Side-chain swaps in an antibody Fv modelled against O04291

The surface covered by the binder on its target, the protein with UniProt accession O04291, consisted of β-strands bearing both hydrophobic and acidic side chains, a loop rich in proline and serine, the start of the chain and a lysine on a helix.

Target: DANNPAGLLSIAEEALAEFLSKATGTAVDWVQMIGMKPGPDSIGIVAISRNCSGIAARACGLVSLEPMKVAEILKDRPSWLRDCRSVDTLSVIPAGNGGTIELIYTQMYAPTTLAAARDFWTLRYSTCLEDGSYVVCERSLTSATGGPTGPPSSNFVRAEMKPSGFLIRPCDGGGSILHIVDHVDLDAWSVPEVMRPLYESSKILAQKMTVAALRHVRQIAQETSGEVQ

Starting Fv: VH: QVQLVQSGAEVKKPGASVKVSCKGSGYTFTAYYMYWVRQAPGQGLEWIGYINPNSGATTYNQKFKDRATMTVDKSISTAYMELSRLRSDDTAVYYCTRSGSEYPFYMDVWGQGTLVTVSS VL: DIVMTQSPDSLAVSLGERATINCKSSQSVFYSSNNKNYLTWYQQKPGQPPKLLIYWASTRESGVPDRFSGSGSGTDFTLTISSLQAEDVAVYHCQQYYSLPFTFGQGTKLEIK

In silico complex, binder last:
Amino acid sequence: DANNPAGLLSIAEEALAEFLSKATGTAVDWVQMIGMKPGPDSIGIVAISRNCSGIAARACGLVSLEPMKVAEILKDRPSWLRDCRSVDTLSVIPAGNGGTIELIYTQMYAPTTLAAARDFWTLRYSTCLEDGSYVVCERSLTSATGGPTGPPSSNFVRAEMKPSGFLIRPCDGGGSILHIVDHVDLDAWSVPEVMRPLYESSKILAQKMTVAALRHVRQIAQETSGEVQ
Amino acid sequence: QVQLVQSGAEVKKPGASVKVSCKGSGYTFTAYYMYWVRQAPGQGLEWIGYINPNSGATTYNQKFKDRATMTVDKSISTAYMELSRLRSDDTAVYYCTRSGSEYPFYMDVWGQGTLVTVSS
Amino acid sequence: DIVMTQSPDSLAVSLGERATINCKSSQSVFYSSNNKNYLTWYQQKPGQPPKLLIYWASTRESGVPDRFSGSGSGTDFTLTISSLQAEDVAVYHCQQYYSLPFTFGQGTKLEIK
Repeated sequence: DANNPAGLLSIAEEALAEFLSKATGTAVDWVQMIGMKPGPDSIGIVAISRNCSGIAARACGLVSLEPMKVAEILKDRPSWLRDCRSVDTLSVIPAGNGGTIELIYTQMYAPTTLAAARDFWTLRYSTCLEDGSYVVCERSLTSATGGPTGPPSSNFVRAEMKPSGFLIRPCDGGGSILHIVDHVDLDAWSVPEVMRPLYESSKILAQKMTVAALRHVRQIAQETSGEVQ
Repeated sequence: QVQLVQSGAEVKKPGASVKVSCKGSGYTFTAYYMYWVRQAPGQGLEWIGYINPNSGATTYNQKFKDRATMTVDKSISTAYMELSRLRSDDTAVYYCTRSGSEYPFYMDVWGQGTLVTVSS
Repeated sequence: DIVMTQSPDSLAVSLGERATINCKSSQSVFYSSNNKNYLTWYQQKPGQPPKLLIYWASTRESGVPDRFSGSGSGTDFTLTISSLQAEDVAVYHCQQYYSLPFTFGQGTKLEIK
């Protein structure tokens, strides 16, 4: 029941499709971030959504690690996202064709003293595409999606992650092109109307997640390939 | 009008491979999963697997995993299923069929079927 | 794998009479999170591909006559044709889509008595 493989796989495949359309397509109306400069440490394209529910951020950049290694690094969210308090993987379900479905409970530190700390109950789907690309995508499980009920959120406000994640494409000659989408809804209903400017904290979080992930992977790649003295 | 049109009948020898095509029309090809199902003469239906035509992601029945390959060419709204190392018990009508929703649930539209005969 | 077992393997029913076909699954195909039974019925006439009749155990596909109905939950399901007509001669298949691999019943051949 709670671990219905076909139902969970259906949720996972839908999340994958929506994520890919955001990562490489025009499914969301993106506004490119002003002031991002090209250079060795630059983030390729950084954009923030408009005219969609919640806040979405997108980034793209080159990294000098193979796709599987990048995926492995980014699945360890506390290692690269400072605001992540804990990640607890409650279930791991093999999917056909080598994929993996994980049911994950994540707790975040409060972004400000005026906003409650959020938690997330999510399905994370990891798989390898036919062209050698790796995908790690994730979305919240809610009553609308189906799937098992998560842990109770005492002391946290349950937030929603819309299909988000990493598309990691191999490059000729080695390395990867990393595409990142972070799409979150921090449940503005829990924030009093006078505090609605705190929606900027949701925008900042989405942007921080995309930039932190890319910078972390690049730092590891530099340490590995450069053999820093 | 939603329609799935498959390639014509094939006669193959044991050990060969066959590739069946399935062209979809009248709907958004990339929005619905595509299944492959076969039916040996006088027998029941057997699910081979499904493919997400947008991402190309595939899921196979373990029975076929080492011999079947499902692909799509979304530029021409066409799905393919290739079965290798054919045996006489692979003789069957092979159907493509699409999901009745954007989820890989029930199957609402079926192709006309492609007879594959494997004989020495 | 979930084994789907239909009964009977074949039956003959007079025109205008009720036909009843049973399908049992080796495991429950009911998913409590969405209150749905992941079970489908198909009709297959000679020389034709299967045609969807009923999904979610009891939801009739568009264009399917009212005489077809599906019922049951969990492991036990029934397809009923309330007043058999000549064009209903076919093999009927049940199928679960609850877990992989998707599996079909062996089929029930329905004939006019």

Binder residues carry H: or L: for the heavy or light chain and are numbered sequentially along each, while target residues have no prefix. All structures and outcomes were computed, and none was measured in an assay. Each design was built on, and compared with, the best so far, called the working design.

The first swap, H:F105S, replaced a CDR-H3 phenylalanine whose contacts were unknown because the starting Fv could not be placed reliably. It rendered the binder neither more nor less potent in prediction. The serine variant was equally hard to place and was dropped.

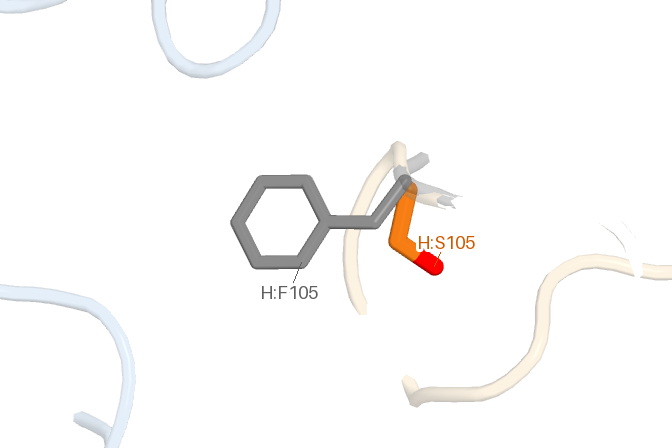
H:F105S, with the old binder laid onto the new pose, the old side chain gray and the new orange; target residues, otherwise blue, are too distant to be drawn. Only one of the repeated predictions is pictured each time, with dashes for its possible hydrogen bonds; the text counts only contacts that most of the models share.

H:A31G/H:A57G/H:F105H/L:F30L/L:S99T altered five CDRs of the starting Fv, again at residues without assignable contacts. The model suggested that this left affinity far higher than before, and it became the working design. A defined pose emerged, with H:H105 against L90 and L:T99 hydrogen-bonded to the V92 backbone. H:G31 and H:G57 only grazed P152 and T149, respectively, and L:L30 made no consistent contact. No single swap could be credited.

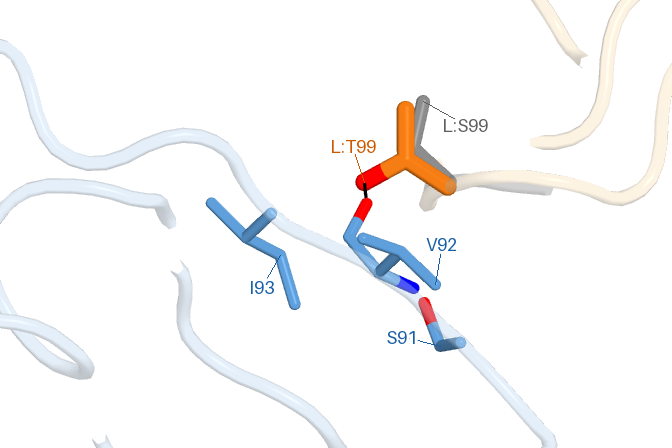
L:S99T beside S91, V92 and I93, with the old binder laid onto the new pose.

H:Y103S/L:F102L removed a CDR-H3 tyrosine that lay against L90, Y105 and P151, and a CDR-L3 phenylalanine with no lasting target contact. By the model's reckoning, this variant was about as good a binder as the working design, which was retained. H:S103 hydrogen-bonded to D88, and H:H105 gained bonds to D88 and the T89 backbone. These polar contacts may have offset the lost ring packing.

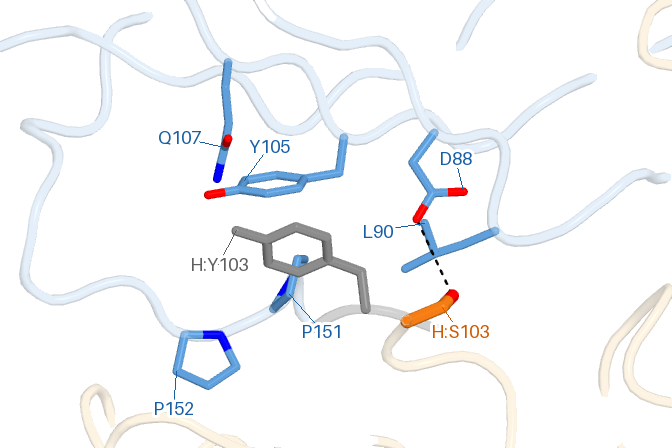
H:Y103S with D88, L90, Y105 and P151.

H:Y103S/L:T99N/L:F102L repeated those swaps and also replaced the CDR-L3 threonine bonded to V92. Predicted potency was essentially unchanged, and the swaps were not kept. L:N99 preserved the backbone bond and H:S103 again engaged D88. H:E102 gained contacts with Y105 and Q107 while the light chain lost those with T100 and S91, suggesting an even trade.

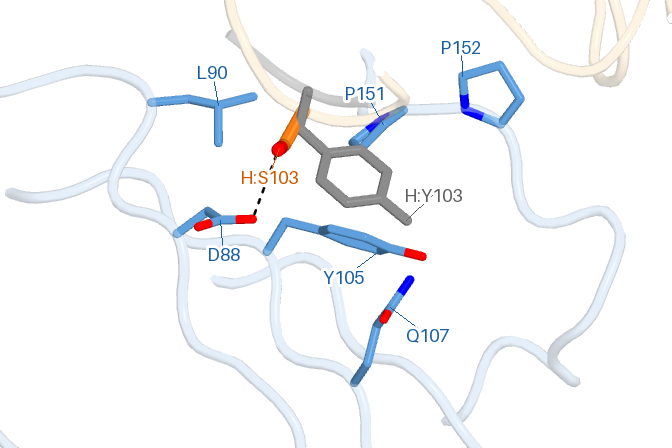
H:Y103S in this combination, with D88, L90, Y105 and Q107.

H:T58N/L:Y31K changed a CDR-H2 threonine that brushed T149 and a CDR-L1 tyrosine that rested on T89, V92, T100 and E102, hydrogen-bonding to the last. The model suggested far lower affinity, and the design was discarded. The Fv could no longer be placed reliably. Lysine probably could not replace a broad ring lying across the strands, even with the acidic E102 nearby, although the two swaps were not tested separately.

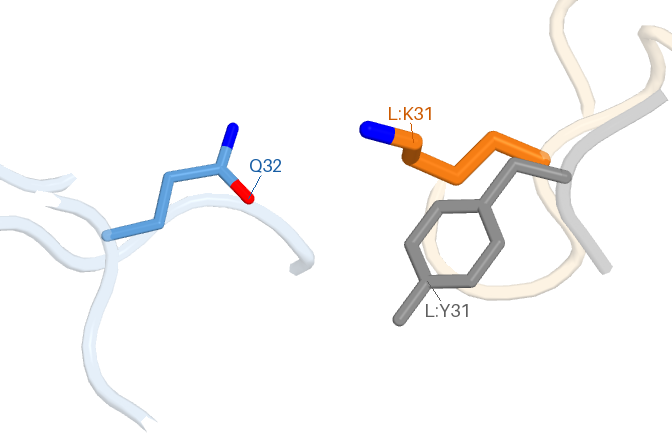
L:Y31K with target Q32, the old binder laid onto the new pose.

H:N52L replaced a CDR-H2 asparagine that hydrogen-bonded to the backbone of G150 and P151 and sat against P152. By the model's reckoning, the variant was a weaker binder than the working design and was set aside. Leucine lay against T149, P151 and P152, while H:T58 gained backbone bonds and H:Y50 lost its packing with T149. Leucine is similar in size to asparagine but lacks the amide, so the lost side-chain hydrogen bonds were the likely cost.

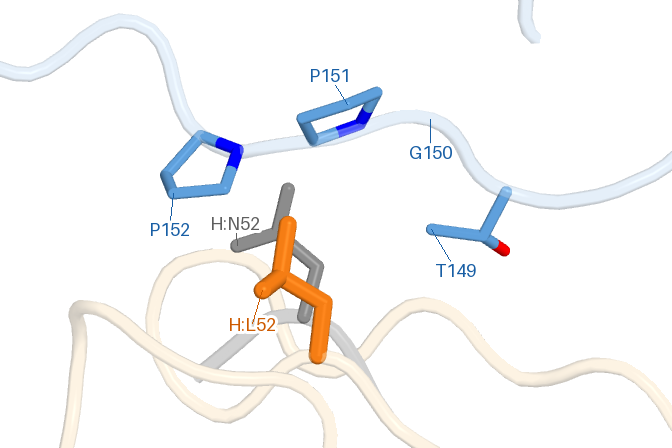
H:N52L with T149, G150, P151 and P152.

H:Y103H/L:T99S/L:F102L exchanged the tyrosine on L90, Y105 and P151, the threonine bonded to V92, and the non-contacting phenylalanine. The swaps were predicted to render the binder slightly less potent and were not kept. H:H103 found no stable partner, and L:S99 only skimmed S91 and V92. Both positions apparently gave up interactions without compensation.

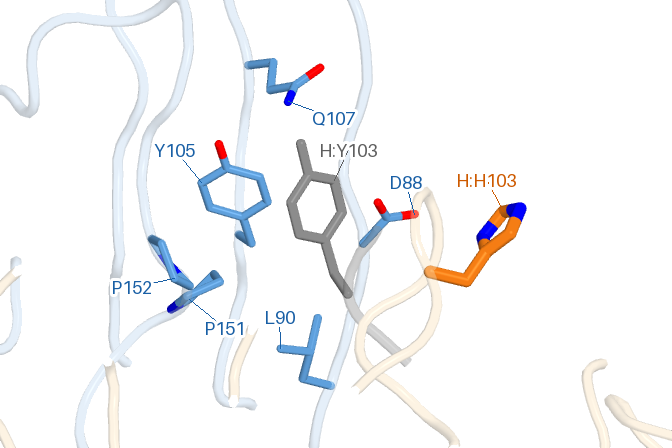
H:Y103H with D88, L90, Y105 and P151.

H:Y103R/L:T99S/L:F102L replaced the same residues, with arginine in CDR-H3. The model suggested that this left affinity slightly higher, and it became the working design. H:R103 formed a salt bridge with D88 while still leaning on Y105, and H:Y33 gained contact with L90, although the light chain's contacts with S91, V92 and T100 thinned. Only H:103 distinguished this design from the preceding one, so arginine accounted for the difference between them, plausibly by pairing its charge with the aspartate.

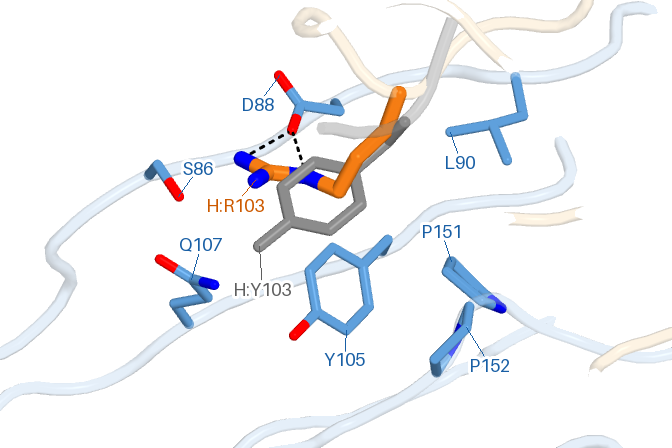
H:Y103R with S86, D88, L90 and Y105.

H:R103K then exchanged the arginine that engaged D88 and Y105. By the model's reckoning, the variant bound about as well as the working design, so arginine stayed. Lysine made only glancing contact with D88, and H:K65 lost contact with D1. The contacts did not explain the tie, though the conserved positive charge may have contributed.

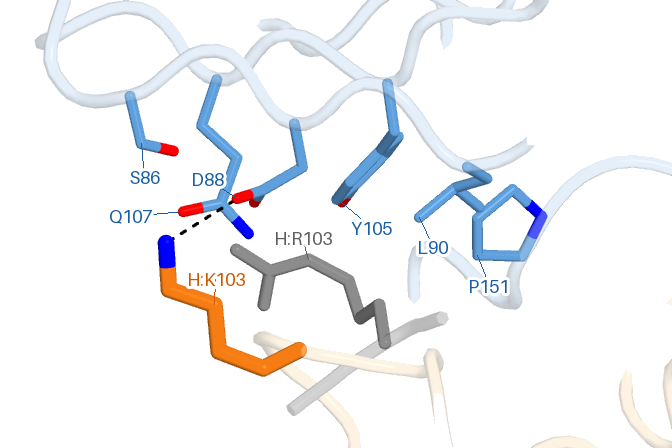
H:R103K with S86, D88 and Y105.

H:N54Y/H:R103K/H:P104A/L:S99N combined that swap with changes at three marginal contacts: H:N54 near P152 and S153, H:P104 near T89 and L90, and L:S99 near V92. Together they rendered the binder slightly more potent in prediction, and all were carried forward. H:Y54 lay along P152, S153 and S154, H:K103 formed a salt bridge with D88 and a hydrogen bond to S86, and L:N99 restored the V92 backbone bond. H:A104 scarcely reached L90, but H:E102 and H:H105 settled against Y105 and L90, respectively. The gain may have been shared among these contacts.

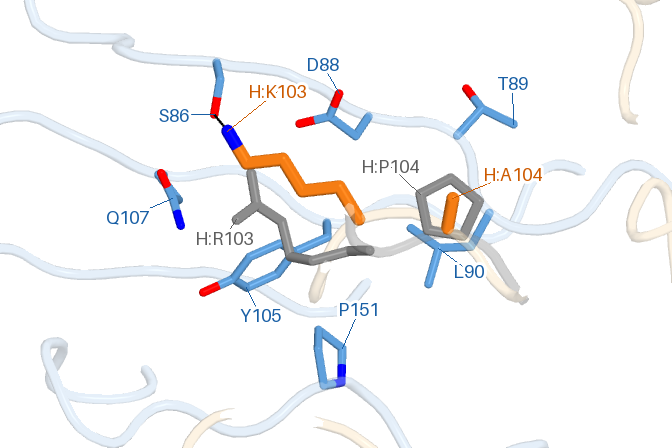
H:R103K/H:P104A with S86, D88, T89 and L90.

H:K103G/L:L100H removed the lysine that held S86 and D88 and a CDR-L3 leucine seated against A2 and P148. The model suggested that this left affinity far lower, and the working design stood. No reliable pose remained. Glycine deleted the charge and may have loosened CDR-H3, while histidine put a polar ring at a nonpolar contact. Either or both could have been responsible.

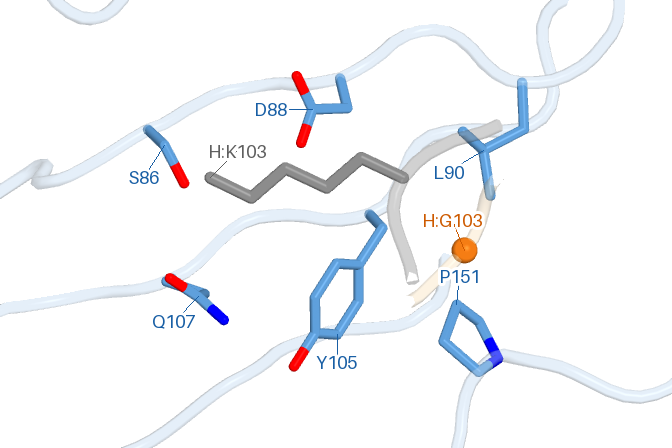
H:K103G with S86, D88, L90 and Y105.

H:N52I/H:E102N/L:S33Q changed the asparagine bonded to the G150 and P151 backbone, a CDR-H3 glutamate that contacted Y105 and bonded to Q107, and a CDR-L1 serine bonded to K75. By the model's reckoning, this was a weaker binder, and it was dropped. L:Q33 kept the K75 bond and H:N102 shifted to P152. H:I52 touched T149 and P152 without hydrogen bonding, and H:Y33 lost its bond to T149. The parallel with H:N52L pointed to the missing amide, though the other swaps may have contributed.

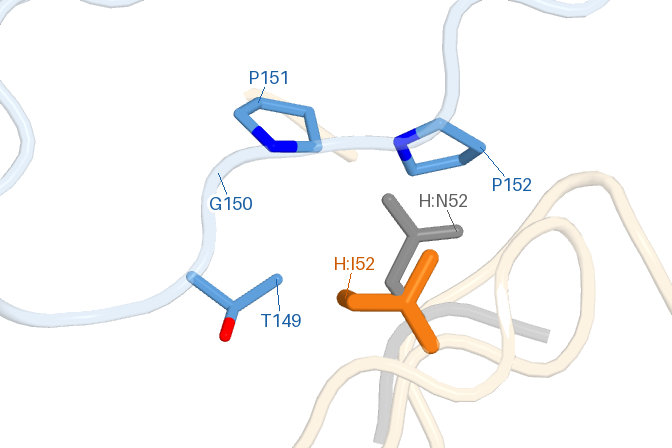
H:N52I with T149, G150, P151 and P152.

H:G31D/H:T97A/H:E102K replaced a CDR-H1 glycine that grazed P152 and S154, a threonine at the base of CDR-H3 with no regular target contact, and the glutamate on Y105 and Q107. The binder was predicted to be neither more nor less potent, and the swaps were not adopted. H:D31 hydrogen-bonded to S154, whereas H:K102 made only faint contacts and H:K103 lost its bond to S86. Gains and losses may have cancelled.

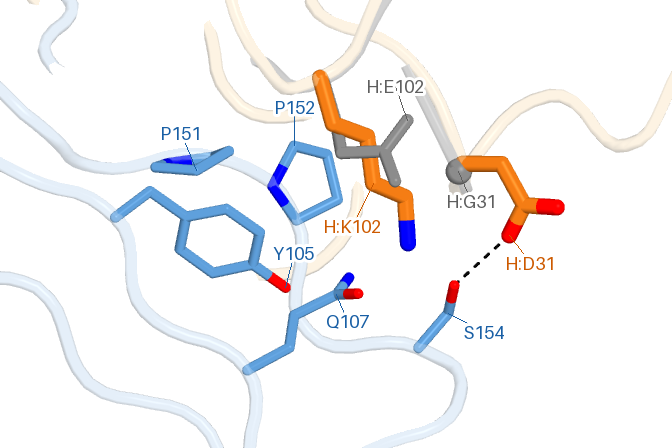
H:E102K/H:G31D with Y105, Q107, P152 and S154.

H:G31D/H:T97A/H:E102M altered the same residues, with methionine replacing the glutamate. The model suggested that affinity stayed about where it was, and the working design was kept. H:D31 again bonded to S154, while H:M102 only brushed Y105, Q107 and their neighbours, apparently finding no snug nonpolar site.

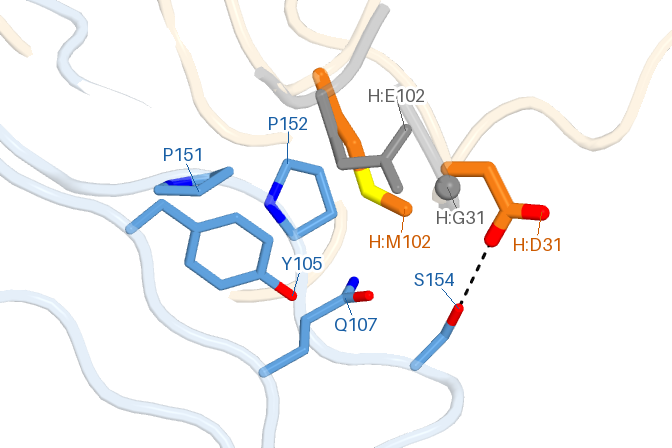
H:E102M/H:G31D with Y105, Q107, P152 and S154.

H:G31D/H:T97A/H:E102Y placed tyrosine there instead. By the model's reckoning, it was about as good a binder as the working design and did not displace it. H:Y102 rested on Y105 without bonding to Q107, the H:D31 bond to S154 recurred, and the heavy chain gained contacts with N3 while losing others with A2 and T149. Similar outcomes for such different side chains suggested that H:102 was tolerant, at least alongside H:G31D/H:T97A.

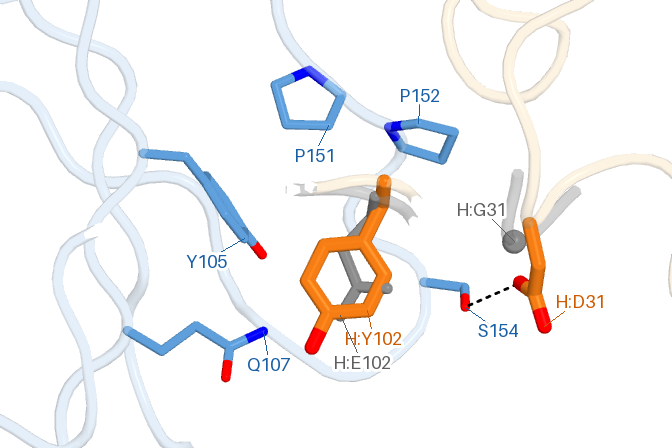
H:E102Y/H:G31D with Y105, Q107, P152 and S154.

The best design overall was the one produced by H:N54Y/H:R103K/H:P104A/L:S99N. Relative to the start, it carried H:A31G/H:N54Y/H:A57G/H:Y103K/H:P104A/H:F105H and L:F30L/L:S99N/L:F102L. Its interface was modelled with confidence, and its predicted binding was far better than that of the starting Fv.

Final Fv: VH: QVQLVQSGAEVKKPGASVKVSCKGSGYTFTGYYMYWVRQAPGQGLEWIGYINPYSGGTTYNQKFKDRATMTVDKSISTAYMELSRLRSDDTAVYYCTRSGSEKAHYMDVWGQGTLVTVSS VL: DIVMTQSPDSLAVSLGERATINCKSSQSVLYSSNNKNYLTWYQQKPGQPPKLLIYWASTRESGVPDRFSGSGSGTDFTLTISSLQAEDVAVYHCQQYYNLPLTFGQGTKLEIK

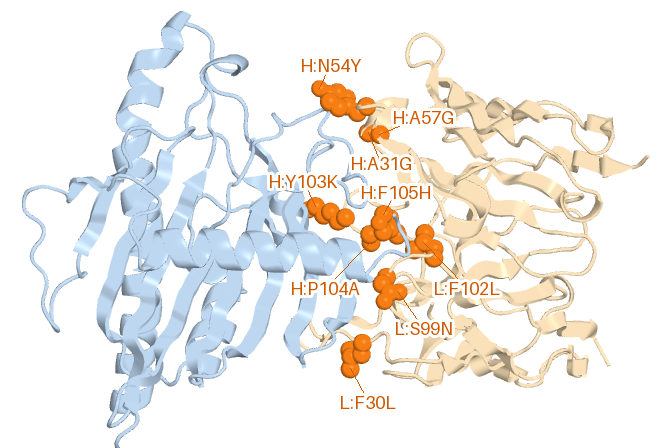
The whole final complex, with the target pale blue, the binder pale orange and side chains that differ from the start as orange spheres.

The predictions favored a binder that held both the strands and the proline-rich loop. On the strands, this meant a long, positive side chain at H:103 facing D88, histidine at H:105 against L90, and tyrosine at L:31 spanning T89, V92, T100 and E102. L:Y98 and an asparagine or threonine at L:99 bonded to the V92 backbone. On the loop, the favored design offered backbone hydrogen bonds from H:Y33, H:Y50 and H:N52, with an aromatic ring at H:54 along P152 to S154. Nonpolar L:L100 covered A2 and P148. Many of these preferences rested on combined swaps or on modelled contacts alone.

The predictions disfavored aliphatic replacements for the amide at H:52, as well as the designs that put lysine at L:31 or paired glycine at H:103 with histidine at L:100. H:102 accepted charged, aliphatic and aromatic side chains, but none of those designs improved predicted binding.